Student: The target is ferrous iron transport protein A from Eggerthellaceae, and the binder is a nanobody.

Target sequence: MVAKDSSVGASMPQVPLAFLESGRRGVVVKVRGRDEQRRHLENLGFVAGAPVGVASHVAGDLIVEVKGTRVALSREAALKVVVAAG

Starting nanobody: QVQLVESGGGMVQPGGSLRLSCAASGFTFSSSEMSWVRRAPGKGPEWVSYIDSSSTLILYADSVKGRFTISRDNAKNTLYLQMNSLKPEDTALYYCARHPKYRGGPAYWGQGTQVTVSS

This is the structural model for those sequences.
């Protein structure tokens, strides 16, 4: 078996936020989707240029630090936030 | 015991098409989230596309959206990437990758399949 066990999300140029492991940080590039949820995420601080960090994963959901505040995101929501991993 | 075997790469001209396949074994493919990841010469890995276990949520990197289509056949334990309108910048080694359950990003499995786009 040939396996590459590195966390790919942590080393890639742009990925969904949900791909970052706990303790990893990035910078928001954009929020995908349309309608109310996209606007809601942007109002929480997920806007282009914003630094974000993943504090933890809980059963697929994320606790994320943005604008100095911790925010709980479902995995589905976090998959719509595109970040540049740092 | 887990194996992911990519195939379908080759050399094509700009504007061409290729269909990549990934044969999966040693794990429950039908319950796994999957991605395609590529590595261009001299560069780090770049996530290309994601598909959940039921093909309900599908995501693409902006650089490939509208040109590439990810799909899966859970009965055949196979992941696919249809690549249309290929550009020289799509030249890379393409890997089929399995996501760990409920967390993190995809992990690479196997040696990848080479796609070369040049005029």
């Amino acid at each position: 078996m040939v396996a590459k066990d590195s966390s790919v999300g942590a080393s890639m140029p742009q990925v969904p936020l949900a791909f970052l492991e706990s303790g990893r940080r990035g910078v928001v590039v954009k929020v995908r989707g349309r309608d109310e949820q996209r606007r809601h995420l942007e109002n929480l601080g997920f806007v282009a240029g914003a630094p974000v960090g993943v504090a933890s994963h809980v059963a697929g959901d994320l606790i994320v630090e943005v604008k100095g505040t911790r925010v709980a995101l479902s995995r589905e929501a976090a998959l719509k936030v595109v970040v540049a991993a740092g | 015991q887990v194996q992911l075997v990519e195939s379908g790469g080759g050399m094509v001209q700009p504007g061409g098409s290729l269909r990549l396949s990934c044969a999966a074994s040693g794990f429950t493919f039908s319950s796994s989230e999957m991605s395609w990841v590529r590595r261009a010469p001299g560069k780090g890995p770049e996530w290309v596309s994601y598909i959940d276990s039921s093909s309900t949520l599908i995501l693409y990197a902006d650089s490939v959206k509208g040109r590439f289509t990810i799909s899966r056949d859970n009965a055949k334990n196979t992941l696919y990437l249809q690549m249309n309108s290929l550009k020289p910048e799509d030249t890379a080694l393409y890997y089929c990758a399995r996501h760990p359950k409920y967390r993190g990003g995809p992990a690479y499995w196997g040696q990848g399949t080479q796609v070369t786009v040049s005029s």

Where does the nanobody sit?

Tutor: It covers target F19, the helix bearing R75 and L79, and nearby loops and strands, including part of the N-terminal tail. All structures and outcomes here are computed, and none is measured. Numbering is sequential along each chain, with no antibody scheme.

Student: The first round is Y108→E, in CDR3. What happens?

Tutor: Y108 rests against target K4, and their backbones share a hydrogen bond. With glutamate, predicted binding is essentially unchanged. E108 touches target V2 instead, so one tail contact may substitute for another. The starting design remains the current lead.

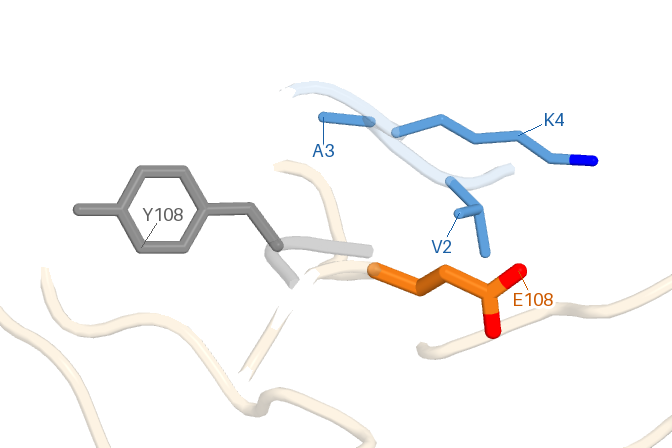
Y108→E near target V2, A3 and K4, with the old binder laid onto the new pose, the old side chain gray, the new one orange and target residues blue. In every panel, a dashed line is a polar contact in that particular model; the text goes by what most predictions agree on, which may be fewer bonds.

Student: What about P106→M + Y108→W, both in CDR3?

Tutor: P106 lies against target F19, and Y108 against K4. The pair is predicted to improve binding and becomes the current lead. M106 touches target M12 and hydrogen-bonds through its backbone to S6 and S7, while W108 lies along D5, S6 and S7. Binder V37 and L57 lose their close contacts with target M12 and L79. A flexible nonpolar chain and a broad ring may hold the tail better, though neither mutation can be credited alone.

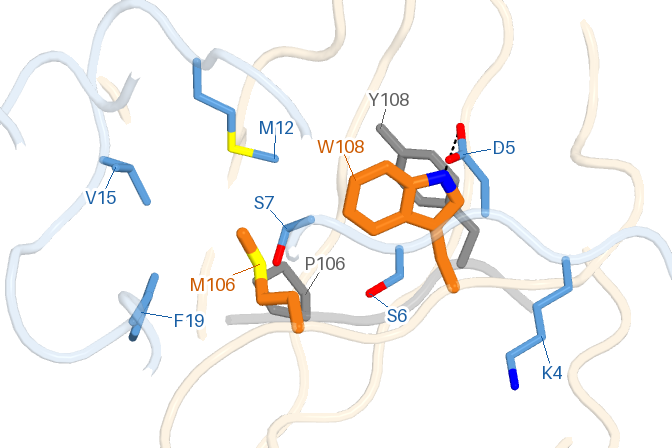
P106→M + Y108→W with target D5, S6, S7, M12 and F19.

Student: How does H99→V + G104→V fare in the same loop?

Tutor: H99 contacts target F19, while G104 only grazes A18 through E21 and H57. Predicted binding is greatly reduced, and the pair is dropped. No reliable pose emerges, so contacts cannot tell us which valine is responsible.

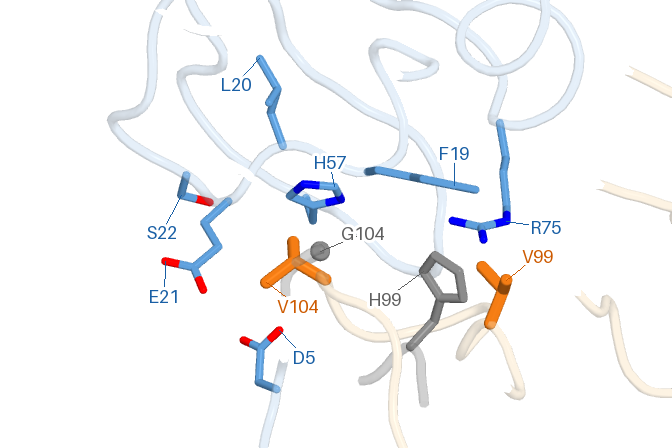
H99→V + G104→V with target F19, E21, H57 and R75.

Student: And R103→H, also in CDR3?

Tutor: R103 forms a salt bridge with target E21. Histidine is predicted to be tolerated, without displacing the current lead. It merely brushes target H57, which suggests the bridge contributes little, as often happens when water competes for the charges.

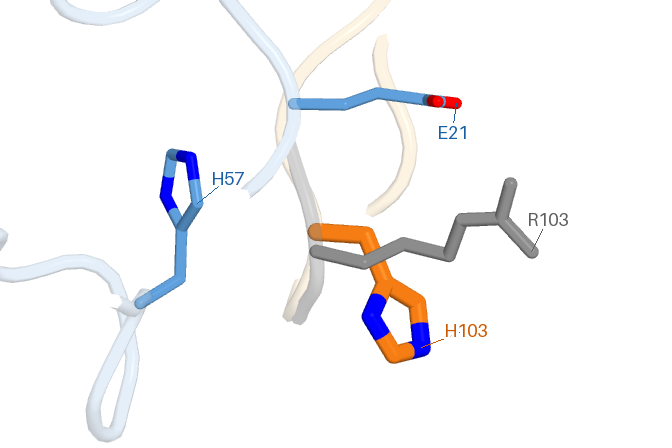
R103→H beside target E21 and H57.

Student: What does G104→Q do?

Tutor: The glycine skims target A18 through E21 and H57. By the model, this variant is far less likely to bind. Q104 meets target E21 and H57 and hydrogen-bonds to S22, and binder Y50 gains target L79. However, binder G105 loses its backbone hydrogen bond to target F19, and W108 loses target S6. Making room for a side chain probably shifts the loop, costing more than the new contacts provide.

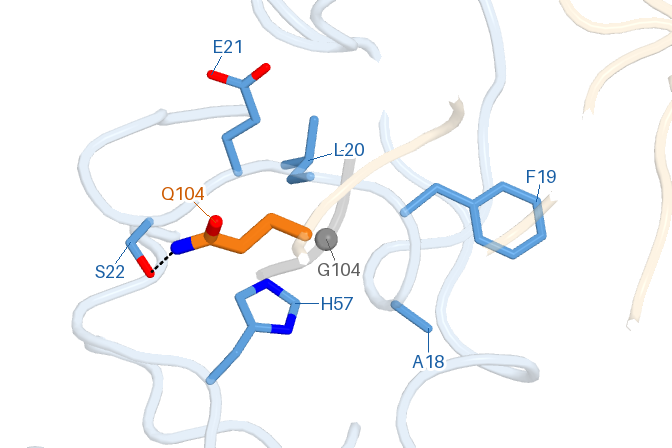
G104→Q among target F19, E21, S22 and H57.

Student: What comes of Y50→D + G104→M?

Tutor: Y50, in CDR2, leans on target F19, and G104 lightly touches the patch around E21. The combination is predicted to be severely damaging, with no dependable pose. Putting a charge beside a nonpolar ring could hurt, as could crowding at binder position 104, but this round cannot separate them.

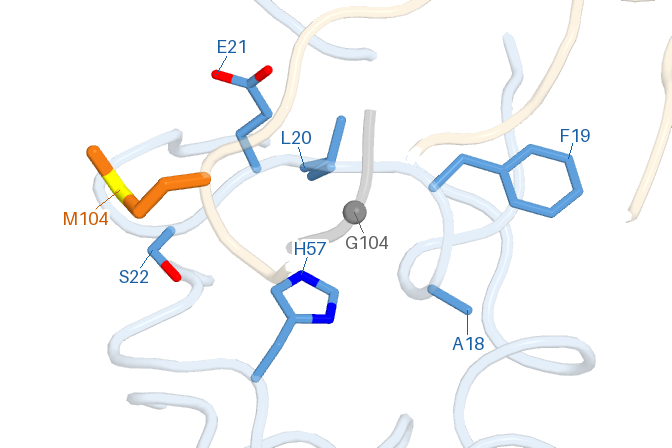
G104→M near target F19, E21 and H57, with the variant laid onto the earlier design's pose.

Student: What about G105→L, in CDR3?

Tutor: The backbone of G105 hydrogen-bonds to that of target F19. Leucine is predicted to impair binding. It reaches target E21, but binder W108 slips off target S6. The loop may need glycine's small size or backbone freedom here.

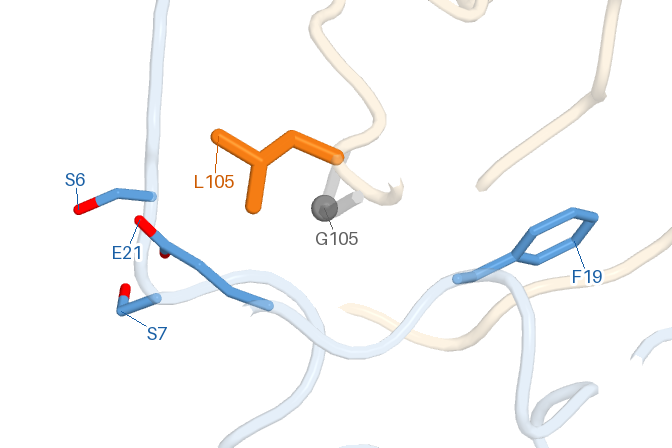
G105→L with target S6, S7, F19 and E21.

Student: And G104→V + G105→L together?

Tutor: These glycines supply the light contact around target E21 and the backbone bond to F19. Predicted binding is sharply reduced. V104 contacts target E21 and H57, L105 contacts V8 and E21, and binder W109 gains target A3. Those added contacts do not explain the loss, though strain in the loop might. The current lead stands.

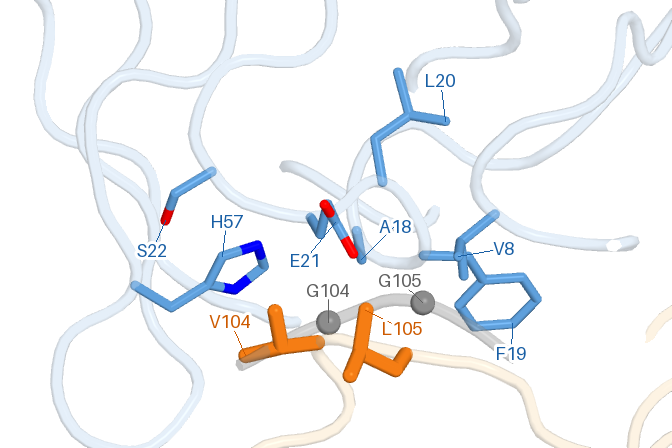
G104→V + G105→L near target V8, F19, E21 and H57.

Student: What happens with H99→V alone?

Tutor: H99 sits against target F19. Predicted binding is about unchanged, and the mutation is not kept. Valine preserves that contact, binder Y50 and L57 gain target L79, and the backbone of binder K101 bonds to target R75. This points to G104→V, alone or in combination, as the trouble in the earlier double-valine round.

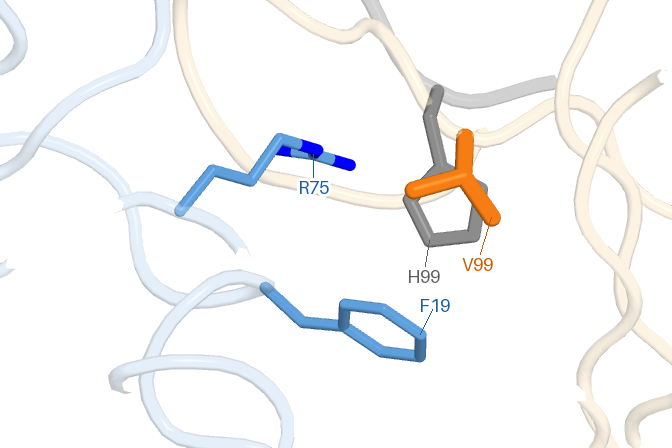
H99→V beside target F19 and R75.

Student: How about L57→T, in CDR2?

Tutor: L57 makes only glancing contact with target L79. Threonine is predicted to be advantageous and joins the current lead. Its contact with L79 is just as faint, so the interface offers no clear explanation. A small polar residue may simply suit this edge position.

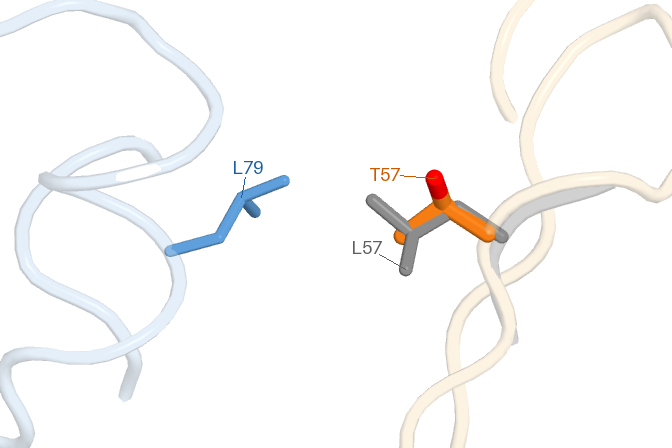
L57→T near target L79.

Student: What follows from M106→L + W108→Y?

Tutor: In the current lead, M106 touches target M12 and F19 and shares a backbone hydrogen bond with S7, while W108 rests on S6. Predicted binding is reduced, so both stay as they are. Y108 retains target S6, but L106 contacts only V8. Branched leucine may lack methionine's reach, although the smaller ring could also contribute.

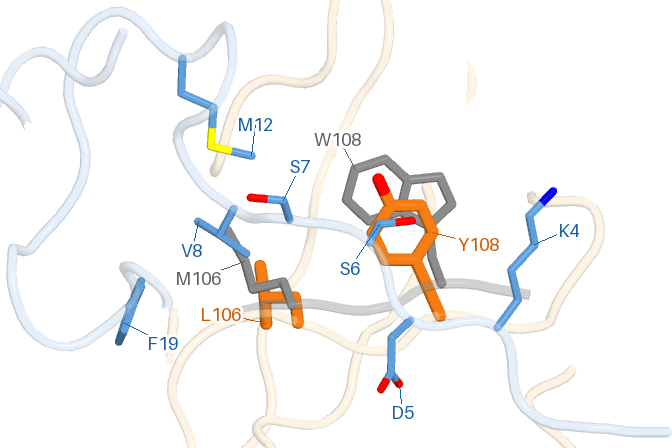
M106→L + W108→Y with target S6, S7, V8, M12 and F19.

Student: And P100→D, in CDR3?

Tutor: P100 has no consistent contact with the target. The model finds the variant more likely to bind, and it becomes the current lead. D100 has no steady partner either, but binder K101 gains target G60, R103 gains a backbone bond with target S22, and A107 meets target S6. Binder P45 loses target M12. Removing proline's constraint plausibly lets the neighbors settle closer.

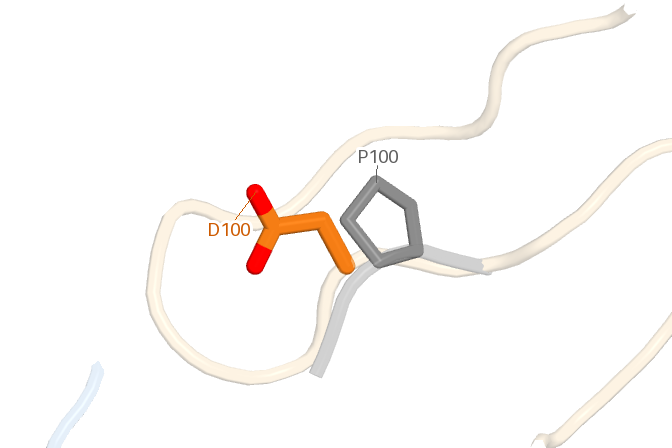
P100→D, with no target residue close enough to be drawn.

Student: What does A107→Y do in that loop?

Tutor: A107 touches target S6. Predicted binding is improved, and the tyrosine is carried forward. It keeps S6 and adds target A3 and V8, so its ring probably gives the tail's small nonpolar side chains a surface to lie on.

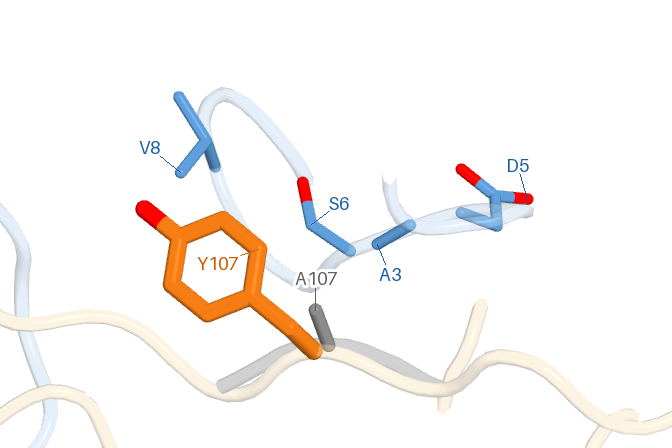
A107→Y among target A3, D5, S6 and V8.

Student: What about T57→Y?

Tutor: T57 scarcely reaches target L79. Tyrosine is predicted to be tolerated, with no clear gain, so threonine stays. The ring finds no lasting partner, suggesting that extra bulk has little to offer here.

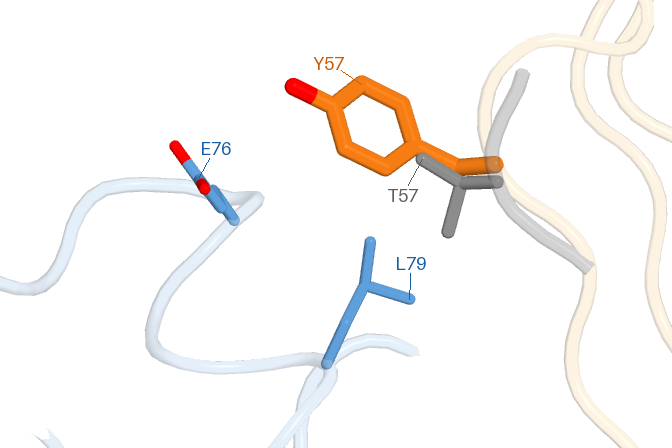
T57→Y near target E76 and L79.

Student: How does W108→H fare?

Tutor: W108 now lies along target D5, S6 and S7, with backbone hydrogen bonds to K4 and D5. Histidine is predicted to impair binding severely. It contacts only target V8. Binder M106 also picks up V8, P45 shifts from target A10 to V8 and M12, and binder E33 and Y50 lose their packing against target R75 and L79. The smaller ring apparently lets the tail rearrange, with effects across the interface.

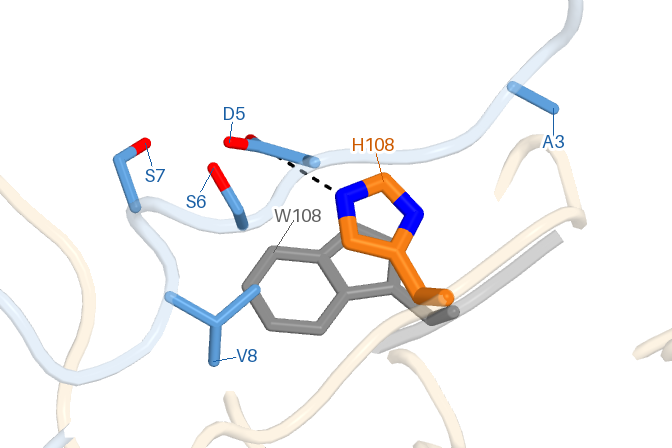
W108→H with target A3, D5, S6, S7 and V8.

Student: And W108→Y by itself?

Tutor: It replaces the same tryptophan, which engages target K4 through S7. Predicted binding is greatly reduced. Y108 touches target S6 and hydrogen-bonds to its backbone, and binder P45 regains target M12. But the salt bridge from binder R39 to target D5 disappears, as do hydrogen bonds from binder G105 and W109 to target F19 and V2. Although the starting design has tyrosine here and accepts glutamate, the tail's present arrangement seems to depend on tryptophan, which stays.

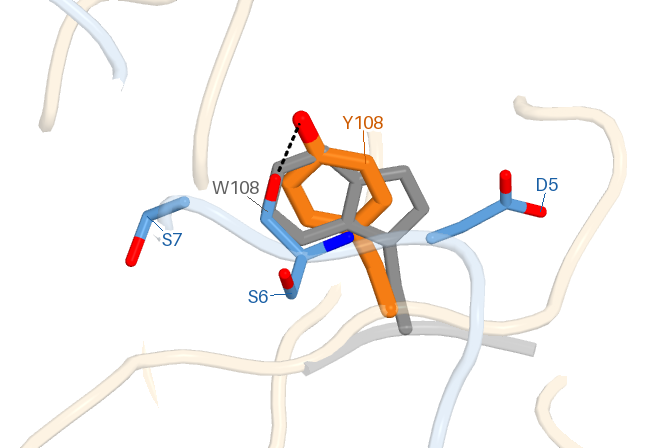
W108→Y beside target D5, S6 and S7.

Student: What happens with Y50→R?

Tutor: Y50 spans target F19 and L79. By the model, arginine makes the design much less likely to bind, and no trustworthy pose results. These two nonpolar target residues probably suit an aromatic ring far better than a charge.

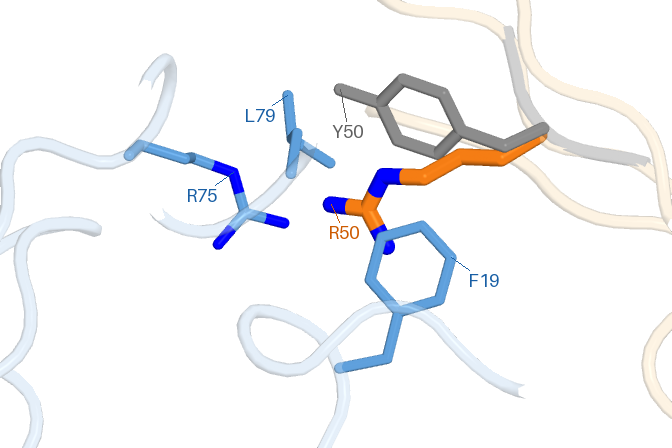
Y50→R near target F19, R75 and L79, with the variant laid onto the earlier design's pose.

Student: What about G104→Y?

Tutor: G104 grazes target F19, L20, E21 and H57. The mutation is predicted to be damaging and is set aside. Y104 lies against target H57 and G60 and hydrogen-bonds to the G60 backbone. Binder K101 loses its own bond to G60, while E33 and Y50 lose packing against target R75 and L79. Again, a side chain here seems to disturb contacts elsewhere.

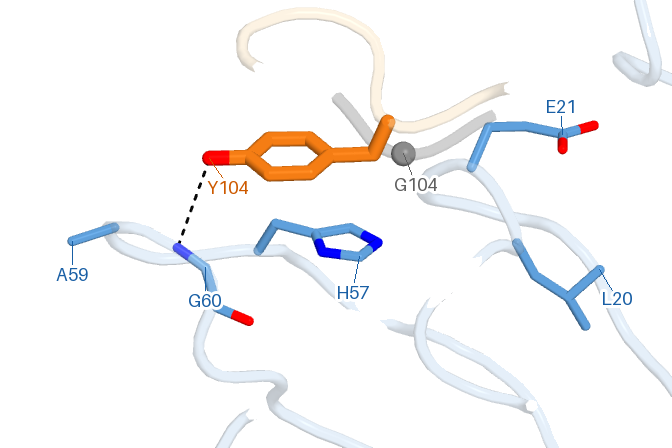
G104→Y with target E21, H57, A59 and G60.

Student: And L59→D + G104→H?

Tutor: L59, in CDR2, rests against target L79, and G104 skims F19 through E21 and H57. Together the mutations are predicted to impair binding greatly. D59 forms a salt bridge with target R32, but binder D62 loses its own bridge to that arginine. H104 touches and hydrogen-bonds to target H57, while binder E33 and Y50 again lose packing against target R75 and L79. Lost nonpolar contact and loop crowding could each contribute.

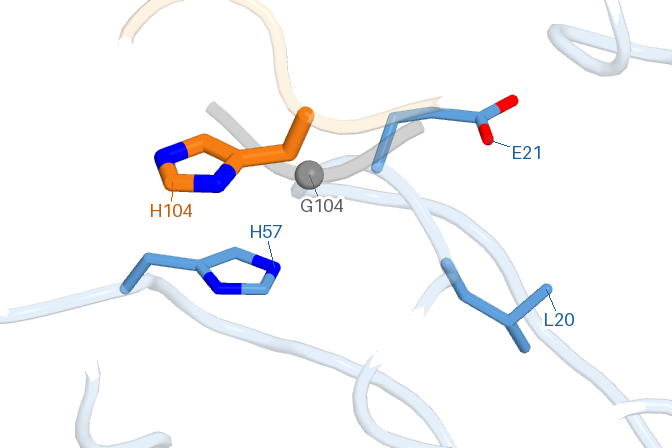
G104→H near target L20, E21 and H57.

Student: Which design comes out best overall?

Tutor: The one carrying L57→T + P100→D + P106→M + A107→Y + Y108→W, whose predicted binding is greatly improved over the start, with a confidently modelled interface.

Its sequence: QVQLVESGGGMVQPGGSLRLSCAASGFTFSSSEMSWVRRAPGKGPEWVSYIDSSSTTILYADSVKGRFTISRDNAKNTLYLQMNSLKPEDTALYYCARHDKYRGGMYWWGQGTQVTVSS

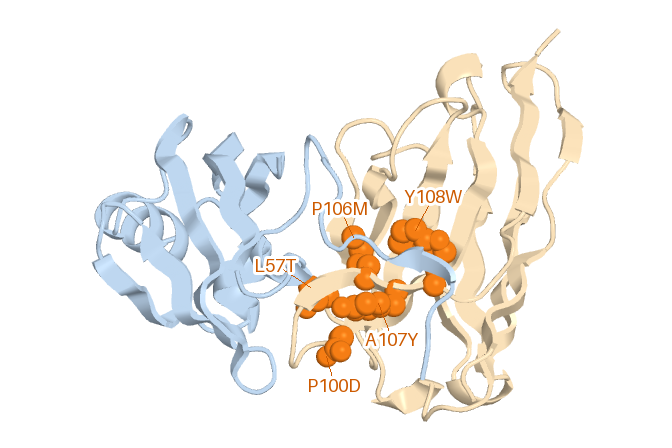
The whole final complex, with the target pale blue, the binder pale orange and the side chains that differ from the start as orange spheres.

Student: So what does this target want from a binder?

Tutor: The predictions favor aromatic or nonpolar side chains over target F19 and L79, supplied by binder W47, Y50 and L59, with either histidine or valine at 99. Complementary charges surround them: binder E33 meets target R75, D62 meets K30 and R32, and R39 meets D5, though no round mutates those residues.

They also favor a CDR3 that holds the target's N-terminal tail through backbone hydrogen bonds and large side chains, with methionine at 106, tyrosine at 107 and especially tryptophan at 108. Aspartate at 100 and threonine at 57 appear to help indirectly.

The changes to avoid, by the model, are a charge at binder position 50, a smaller ring at 108 once the tail lies along it, and bulk in place of G104 or G105. Every variant that replaces either glycine has reduced predicted binding, even when the new side chain makes contacts of its own.